# Substitutions in a minibinder against segregation and condensation protein B

The target was bacterial segregation and condensation protein B.

Target sequence: MTMNSDELAGIIEGILFGAGEVVSITELCKCLEKSRSEVQFALEILKQDYQSSARGIRLVQVKDAYQLSTKPDYYGYIKEITKHQEKTGLSRAALETLAIIAYRQPVTRLSVDELRGVSSSSAIQRLLDRGLICDGGRLEAPGRPILYKTTNVFLKTMGFTSLKEIPEFEVFSQGKQESFDLQKLDGEQVKDMSSSELLSTMLENTIGDAKILEVTS

Starting binder: MSFDDILTPDEKETVRLMLQLMHVLGEYAKKVNGGGLSEEEEEELMDEAIKLALKIARIMIKMRNQ

Predicted complex (target, then binder):
Amino acid sequence: MTMNSDELAGIIEGILFGAGEVVSITELCKCLEKSRSEVQFALEILKQDYQSSARGIRLVQVKDAYQLSTKPDYYGYIKEITKHQEKTGLSRAALETLAIIAYRQPVTRLSVDELRGVSSSSAIQRLLDRGLICDGGRLEAPGRPILYKTTNVFLKTMGFTSLKEIPEFEVFSQGKQESFDLQKLDGEQVKDMSSSELLSTMLENTIGDAKILEVTS
Amino acid sequence: MSFDDILTPDEKETVRLMLQLMHVLGEYAKKVNGGGLSEEEEEELMDEAIKLALKIARIMIKMRNQ
Repeated sequence: MTMNSDELAGIIEGILFGAGEVVSITELCKCLEKSRSEVQFALEILKQDYQSSARGIRLVQVKDAYQLSTKPDYYGYIKEITKHQEKTGLSRAALETLAIIAYRQPVTRLSVDELRGVSSSSAIQRLLDRGLICDGGRLEAPGRPILYKTTNVFLKTMGFTSLKEIPEFEVFSQGKQESFDLQKLDGEQVKDMSSSELLSTMLENTIGDAKILEVTS
Repeated sequence: MSFDDILTPDEKETVRLMLQLMHVLGEYAKKVNGGGLSEEEEEELMDEAIKLALKIARIMIKMRNQ
């Protein structure tokens, strides 16, 4: 079928909207049976169109992969409209994902998934939409996955002047242990685990125990 | 319209505590895997990790009950 560049751009917009995650230009070429230059030209049409202040969405690009997002400057307006419909803020998954990215950046989604033991695709999309994270390039590995990093919006929101303010602890000498029996990590569970893997494990155990105690009180 | 509310105060505190907990757990894991901390230092790190995890758990339960 013959389609002009405007029609192709419209189709690509629909694919990116429906996908809900990044789509590589290679995947777009295969799906649409179009050349790389045809797809690139159509993506440039979208990118140019989205620069208008009349458009509330943007094309997010990391080298050869693309997705749609809302403009970060508009987040406050979007939040105001949805706050009566909003039942929860960011989930535990999204907050964990944000903390892991902030601590380990630059980091791929696959690495976050491995550290958490579950998919972080939805969490990453939520964080991208709010402008708390962004693409930070590609890892030089098969598939060239996107590397994620935090943004200046994240730093401003958290009250950090720079990434160097992410905590480096001097406070462990002040700790006092709570009296109830939370499940501690033992030495065998900790062996060969990263701090990010330990975060997920410890929170899962601790939150579970706290819920049990709250319910049985 | 204010853009200062991208994260709620509880969400900000949760992220701060999670960053702190990851740091403490990383130091603890170094002891388990490679040695170099005394038993007292190891216990202090684990006690601090438990304290941080409890603070996070309380906030998460608070946010869920709202």

All structures and binding outcomes here were computed, and none was tested by experiment.

## 1. p.Asp5Phe, p.Leu25Gly and p.Ala57Phe

The starting binder was the first template, the design on which substitutions were made. Its loop residue Asp5 formed a backbone hydrogen bond with target Lys79. Leu25 (helix 1) lay against target Leu198 and Met202, and Ala57 (helix 2) against Thr206 and Ile207.

The design was predicted to bind worse. The binder shifted, and none of the new residues held a steady target contact. Glycine probably removed useful packing, while phenylalanine may have been too large for position 57.

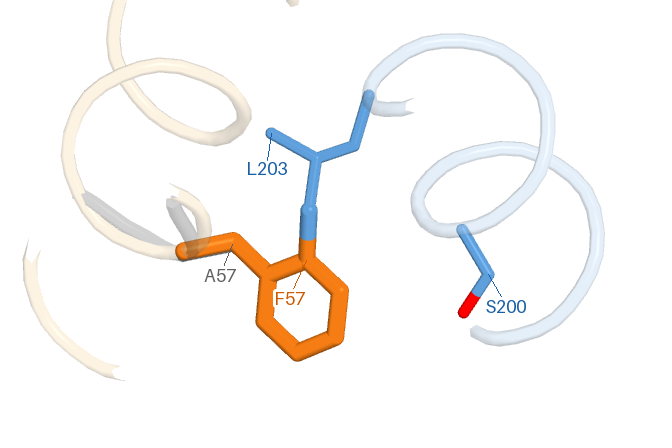
p.Ala57Phe near target Ser200 and Leu203, with the old binder overlaid on the new pose (old side chain gray, new orange, target residues blue). Throughout, dashed lines are the polar contacts of just the one model drawn; some don't hold up in repeat predictions, and the text doesn't count them.

## 2. p.Leu19Asp, p.Val32Arg and p.Lys51Glu

In helix 1, Leu19 nestled among target Ala99, Tyr103, Phe160, Ile166 and Pro167, and Val32 met Val190. Lys51 (helix 2) grazed target Lys176.

These substitutions were predicted to weaken binding greatly, and no reliable complex emerged. Burying aspartate in the nonpolar pocket around position 19 was the likeliest cost, though it was not tested alone.

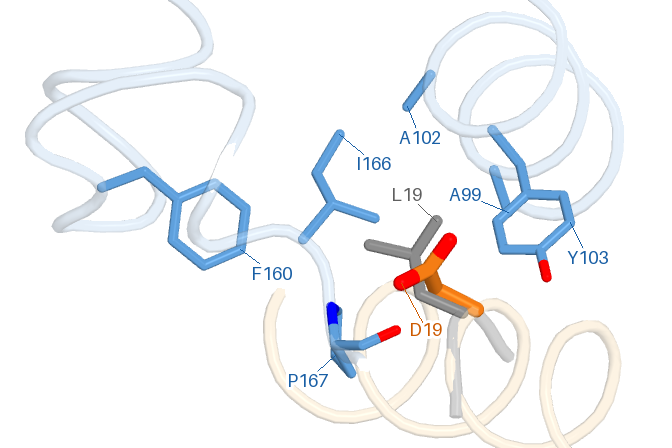
p.Leu19Asp overlaid on the template's pose, among target Ala99, Tyr103 and Phe160.

## 3. p.Glu11Leu and p.Ile50Trp

Glu11 (helix 1) hydrogen-bonded to the backbone of target Leu90 and touched Leu95. Ile50 (helix 2) rested on target Lys184 and Met202.

The pair was predicted to be severely damaging, leaving the binder's placement uncertain. Leucine's side chain could not supply the hydrogen bond, and tryptophan may have crowded its neighbours.

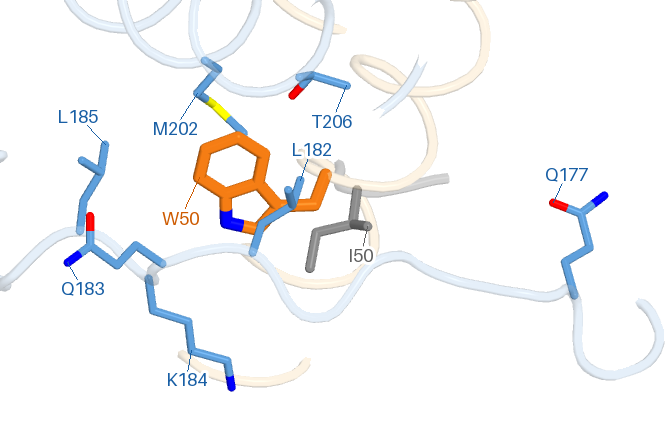
p.Ile50Trp near target Leu182, Lys184 and Met202.

## 4. p.Val15Glu and p.Arg16Leu

In helix 1, Val15 contacted target Phe154 and Met158, while Arg16 leaned on Met158 and hydrogen-bonded to its backbone.

Binding was predicted to be far worse, with no dependable binding mode. The likely reason was that a charge entered a hydrophobic patch just as a neighbouring hydrogen bond donor was removed.

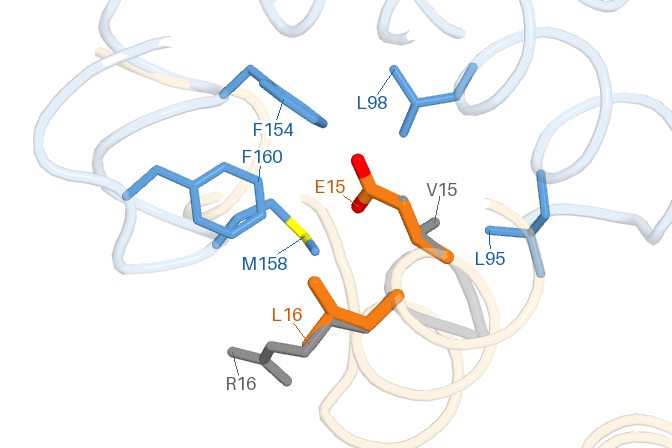
p.Val15Glu and p.Arg16Leu overlaid on the template's pose, beside target Phe154 and Met158.

## 5. p.Thr14Phe, p.Ile50Gln and p.Ala53Asn

Thr14 (helix 1) touched target Leu95. In helix 2, Ile50 met target Lys184 and Met202, and Ala53 met Met202 and Thr206.

The combination was predicted to improve binding and became the template. In a shifted pose, Phe14 covered target Leu95 and Glu96, Asn53 hydrogen-bonded to the Thr206 backbone, and Gln50 had no lasting contact. The broad ring and the added polar bond could each have helped.

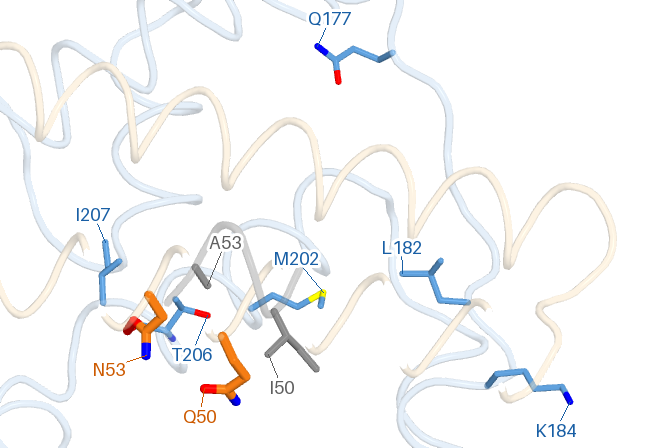
p.Ala53Asn and p.Ile50Gln near target Lys184, Met202 and Thr206.

## 6. p.Leu7Ile, p.Leu21Met and p.Arg58Lys

Loop residue Leu7 touched target Thr157, Leu21 (helix 1) lay against Leu203 and Thr206, and Arg58 (helix 2) brushed Leu213.

Although conservative, the substitutions were predicted to impair binding. Ile7 kept target Thr157, but Met21 only skimmed Leu199 and Lys58 lacked a steady partner. Binder Val15 also lost target Phe154, suggesting that small changes in shape had loosened the wider interface.

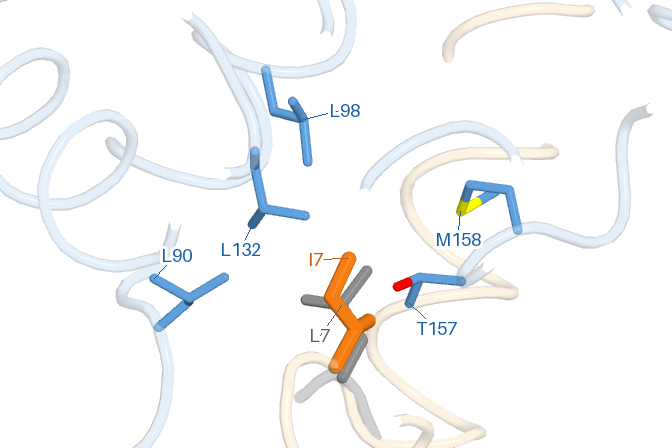
p.Leu7Ile near target Leu98, Leu132 and Thr157, with the old binder overlaid on the new pose.

## 7. p.Leu25Phe and p.Asn53Arg

Leu25 contacted target Leu199, Met202 and Leu203, and Asn53 hydrogen-bonded to the Thr206 backbone.

The pair was predicted to be tolerated, with little change, and the template stayed. Phe25 retained target Leu199 and Met202, while Arg53 touched Thr206 without the hydrogen bond. That bond therefore seemed dispensable, at least alongside a larger hydrophobic residue at position 25.

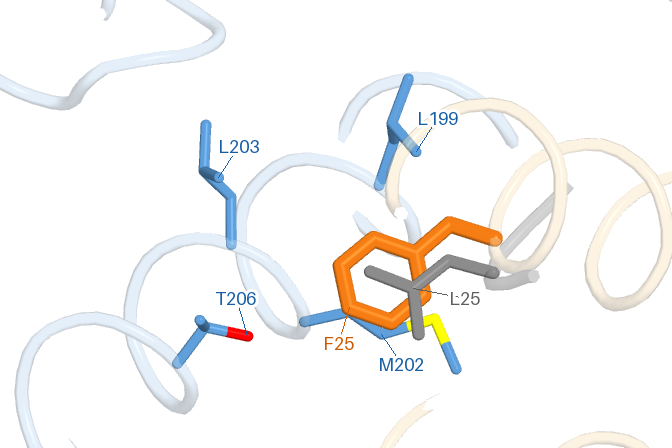
p.Leu25Phe beside target Leu199, Met202 and Leu203.

## 8. p.Lys12Arg and p.Met60Trp

Lys12 (helix 1) ran along target Thr157 and Met158, hydrogen-bonding to the Thr157 backbone. Met60 (helix 2) touched target Arg92.

This design was predicted to strengthen binding and replaced the template. Arg12 kept the packing but not the hydrogen bond, and Trp60 spanned target Ser91 and Arg92. As the binder shifted, its Phe14 also reached Arg92. Aromatic rings pair well with arginine, which may explain the gain, although neither substitution was isolated.

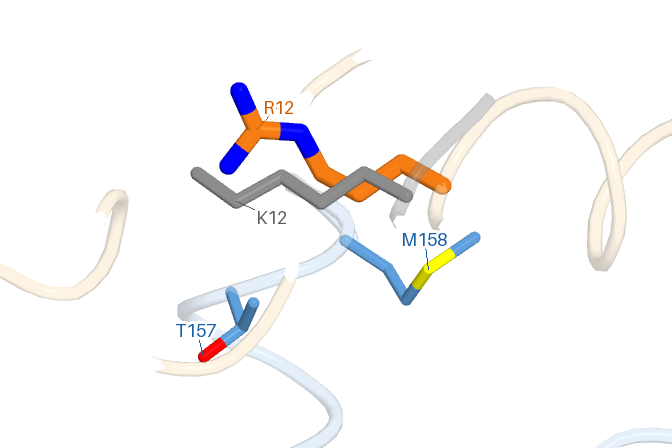
p.Lys12Arg beside target Thr157 and Met158.

## 9. p.Met22Trp and p.Gln66Met

Met22 (helix 1) sat among target Ala99, Ile100 and Tyr103. The terminal Gln66 had no stable partner.

The prediction was weaker binding. Trp22 kept target Ile100 and Tyr103 and reached Leu115 and Leu203, but left Ala99 as the pose moved. Met66 remained unengaged. The bulky ring probably altered how the helix sat, so reaching more residues did not mean fitting better.

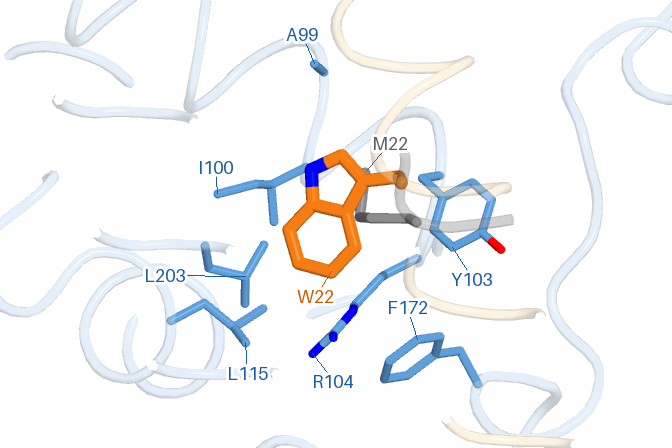
p.Met22Trp among target Ile100, Tyr103, Leu115 and Leu203.

## 10. p.Arg12Asn and p.Leu21Phe

Arg12 lay along target Thr157 and Met158, whereas Leu21 now only grazed Leu199 and Met202.

The design was predicted to bind worse. Asn12 hydrogen-bonded to the target Thr157 backbone but packed only against Met158, and Phe21 engaged Leu199 and Met202. The binder shifted, and its Phe3 lost Thr157. These mixed changes offered no clear explanation.

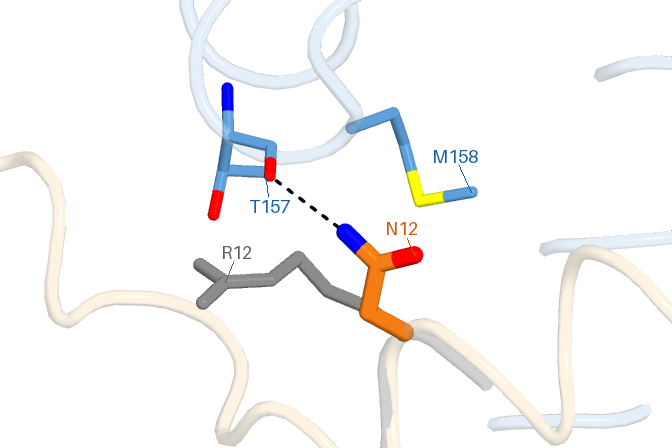
p.Arg12Asn beside target Thr157 and Met158.

## 11. p.Phe14Leu, p.Ala29Glu and p.Asn53Ala

Phe14 covered target Arg92, Leu95 and Glu96. Ala29 (helix 1) touched target Asp181 and Leu182, and Asn53 hydrogen-bonded to Thr206.

Together the substitutions were predicted to impair binding severely. In the altered pose, Leu14 held only target Leu95, Glu29 skimmed Ser194 and Ser195, and Ala53 touched Thr206 without a hydrogen bond. Lost aromatic coverage and a new charge near Asp181 were both plausible costs.

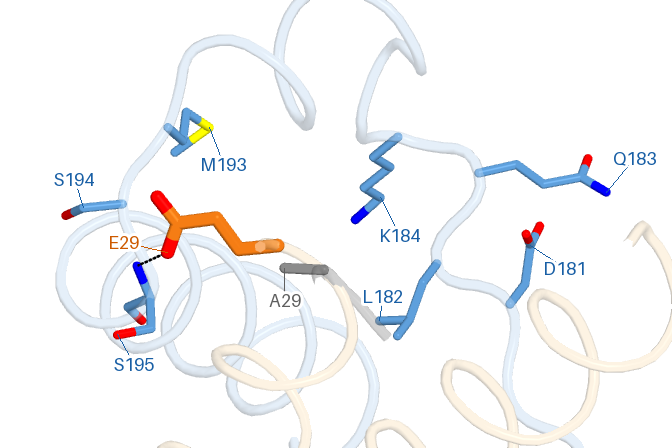
p.Ala29Glu near target Asp181, Leu182, Ser194 and Ser195.

## 12. p.Met22Leu and p.Ala29Val

Met22 occupied the site formed by target Ala99, Ile100 and Tyr103, and Ala29 faced Asp181 and Leu182.

The pair was predicted to be advantageous and became the template. Leu22 kept the old partners, added target Leu203 and formed a backbone hydrogen bond with Tyr103. With the pose shifted, Val29 met target Ser195, Leu198 and Leu199, and binder Asn33 hydrogen-bonded to Ser195. Compact, branched side chains apparently seated helix 1 better than the tryptophan and glutamate tried earlier.

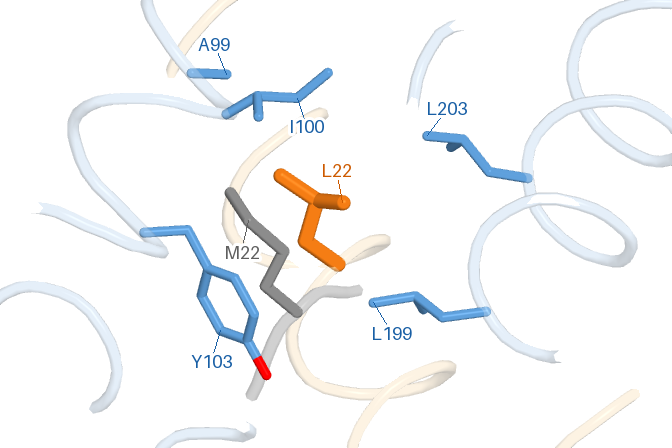
p.Met22Leu among target Ala99, Ile100, Tyr103 and Leu203.

## 13. p.Asp5Glu and p.Phe14Leu

Asp5 no longer had a steady target contact, while Phe14 still covered target Arg92, Leu95 and Glu96.

Much weaker binding was predicted. Glu5 gained a backbone hydrogen bond with target Lys79, but Leu14 scarcely reached Leu95. The pose changed, and binder Leu22 and Asn53 lost their hydrogen bonds. Removing the ring may have unsettled the whole interface.

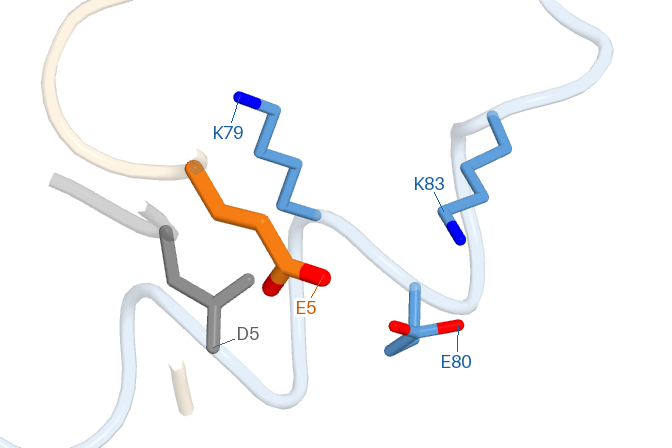
p.Asp5Glu near target Lys79, Glu80 and Lys83.

## 14. p.Met1His and p.Phe14Leu

The terminal Met1 was unengaged, and Phe14 lay over target Arg92, Leu95 and Glu96.

This pairing was predicted to weaken binding. His1 brushed target Gly76 and Tyr77, Leu14 made only marginal contact with Leu95, and binder Val15 lost target Ala99. Every design carrying p.Phe14Leu had fared worse, with different companions each time, which suggested that the ring mattered.

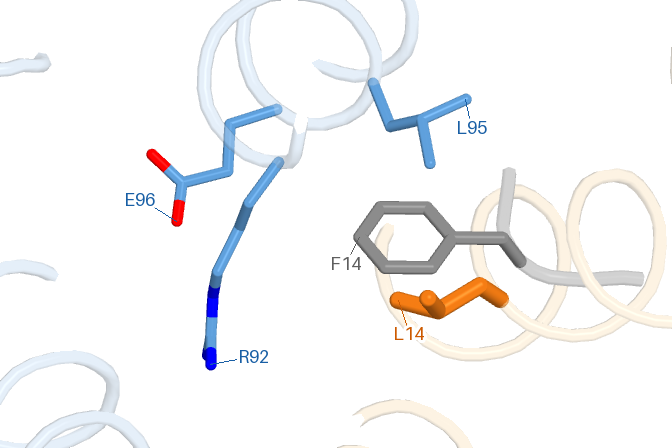
p.Phe14Leu beside target Arg92, Leu95 and Glu96.

## 15. p.Met18Leu and p.His23Phe

In helix 1, Met18 stretched between target Glu96, Ala99 and Ile207, and His23 touched Pro167.

The substitutions were predicted to be damaging. Phe23 kept target Pro167, but Leu18 missed Ile207. As the pose moved, binder Phe14 lost target Glu96 and Trp60 lost Ser91. Methionine's longer reach may have been needed to bridge the target's helices.

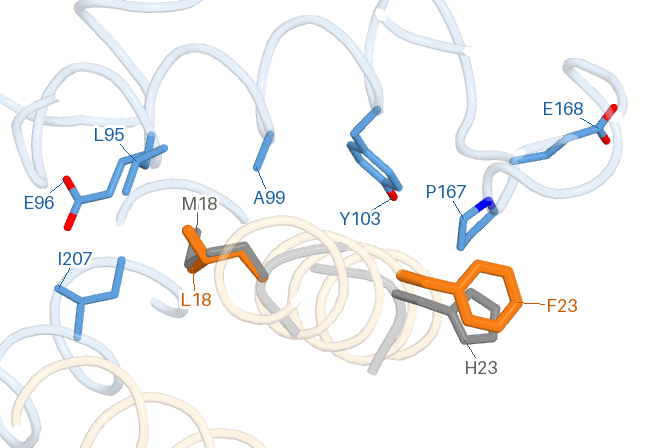
p.Met18Leu and p.His23Phe near target Glu96, Ala99, Pro167 and Ile207.

## 16. p.Phe3Gln and p.Asp4Glu

In the N-terminal loop, Phe3 rested on target Lys156 and Thr157, and Asp4 had no regular partner.

Binding was predicted to stay about the same, so the template was retained. Gln3 touched target Lys156 and made a backbone hydrogen bond with Thr157, which Glu4 grazed. This polar edge apparently did not require an aromatic ring.

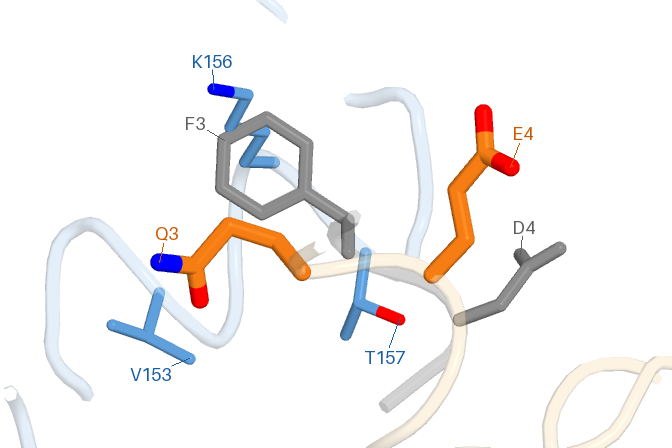
p.Phe3Gln and p.Asp4Glu near target Val153, Lys156 and Thr157.

## 17. p.Phe3Tyr and p.Glu44Arg

Phe3 contacted target Lys156 and Thr157, while Glu44 (helix 2) had no steady contact.

The pair was predicted to be neutral and was not carried forward. Tyr3 kept the same partners and Arg44 found none, probably leaving the interface much as it was.

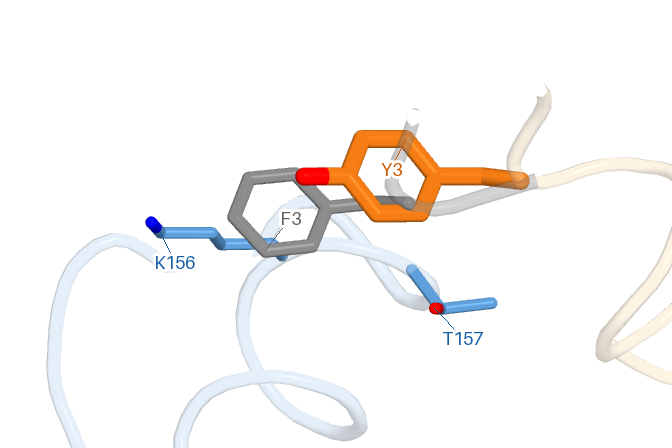
p.Phe3Tyr beside target Lys156 and Thr157.

## 18. p.Leu19Lys, p.Leu25Asn and p.Met46Arg

Leu19 sat among target Ala99, Ala102, Tyr103 and Phe160. Leu25 met target Met202 and Leu203, and Met46 (helix 2) also touched Met202.

The design was predicted to bind far worse and yielded no trustworthy complex. Every substitution put a polar or charged group against a largely hydrophobic surface. Taken with design 2, this suggested that the pocket around position 19 disfavored either charge.

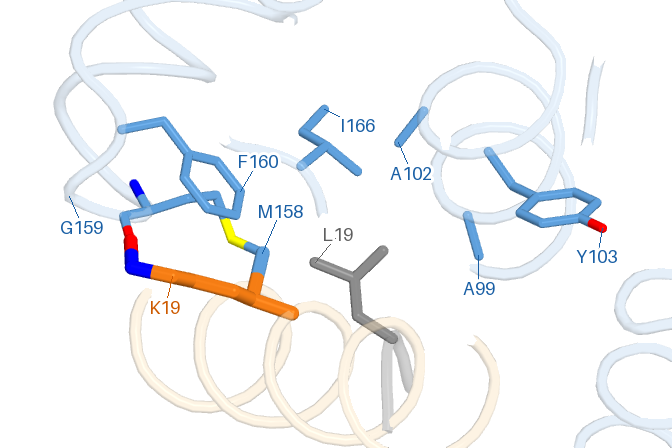
p.Leu19Lys overlaid on the template's pose, among target Ala99, Ala102, Tyr103 and Phe160.

## The final design and what the target favored

Design 12 was the best overall, and was predicted to bind far better than the starting binder, with a confidently modelled interface. It carried p.Lys12Arg, p.Thr14Phe, p.Met22Leu, p.Ala29Val, p.Ile50Gln, p.Ala53Asn and p.Met60Trp.

Final binder: MSFDDILTPDEREFVRLMLQLLHVLGEYVKKVNGGGLSEEEEEELMDEAQKLNLKIARIWIKMRNQ

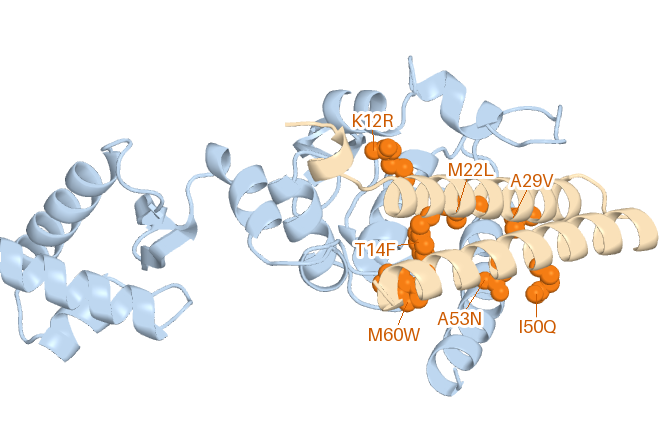
The final complex, with the target pale blue, the binder pale orange and side chains that differ from the start shown as orange spheres.

Because substitutions always came in groups, preferences at single positions remained inferences. The predictions favored a hydrophobic face on binder helix 1. Val15, Leu19 and Leu22 filled the surface around target Ala99, Tyr103, Phe154 and Phe160, and the long Met18 reached Ile207. Binder Leu25 and Val29 continued this face across target Leu198, Leu199, Met202 and Leu203.

They also favored aromatic rings at binder positions 14 and 60, next to target Arg92. Polar residues suited the margins: binder Glu11 bonded to the target Leu90 backbone, Asn33 to Ser195 and Asn53 to Thr206, while Arg64 formed a salt bridge with Glu214. A long side chain at position 12 lay along target Thr157 and Met158. Binder positions 3, 4 and 44 appeared permissive.

The predictions argued against charges at binder positions 15, 19 and 29, glycine or asparagine at 25, tryptophan at 22, and giving up the ring at 14.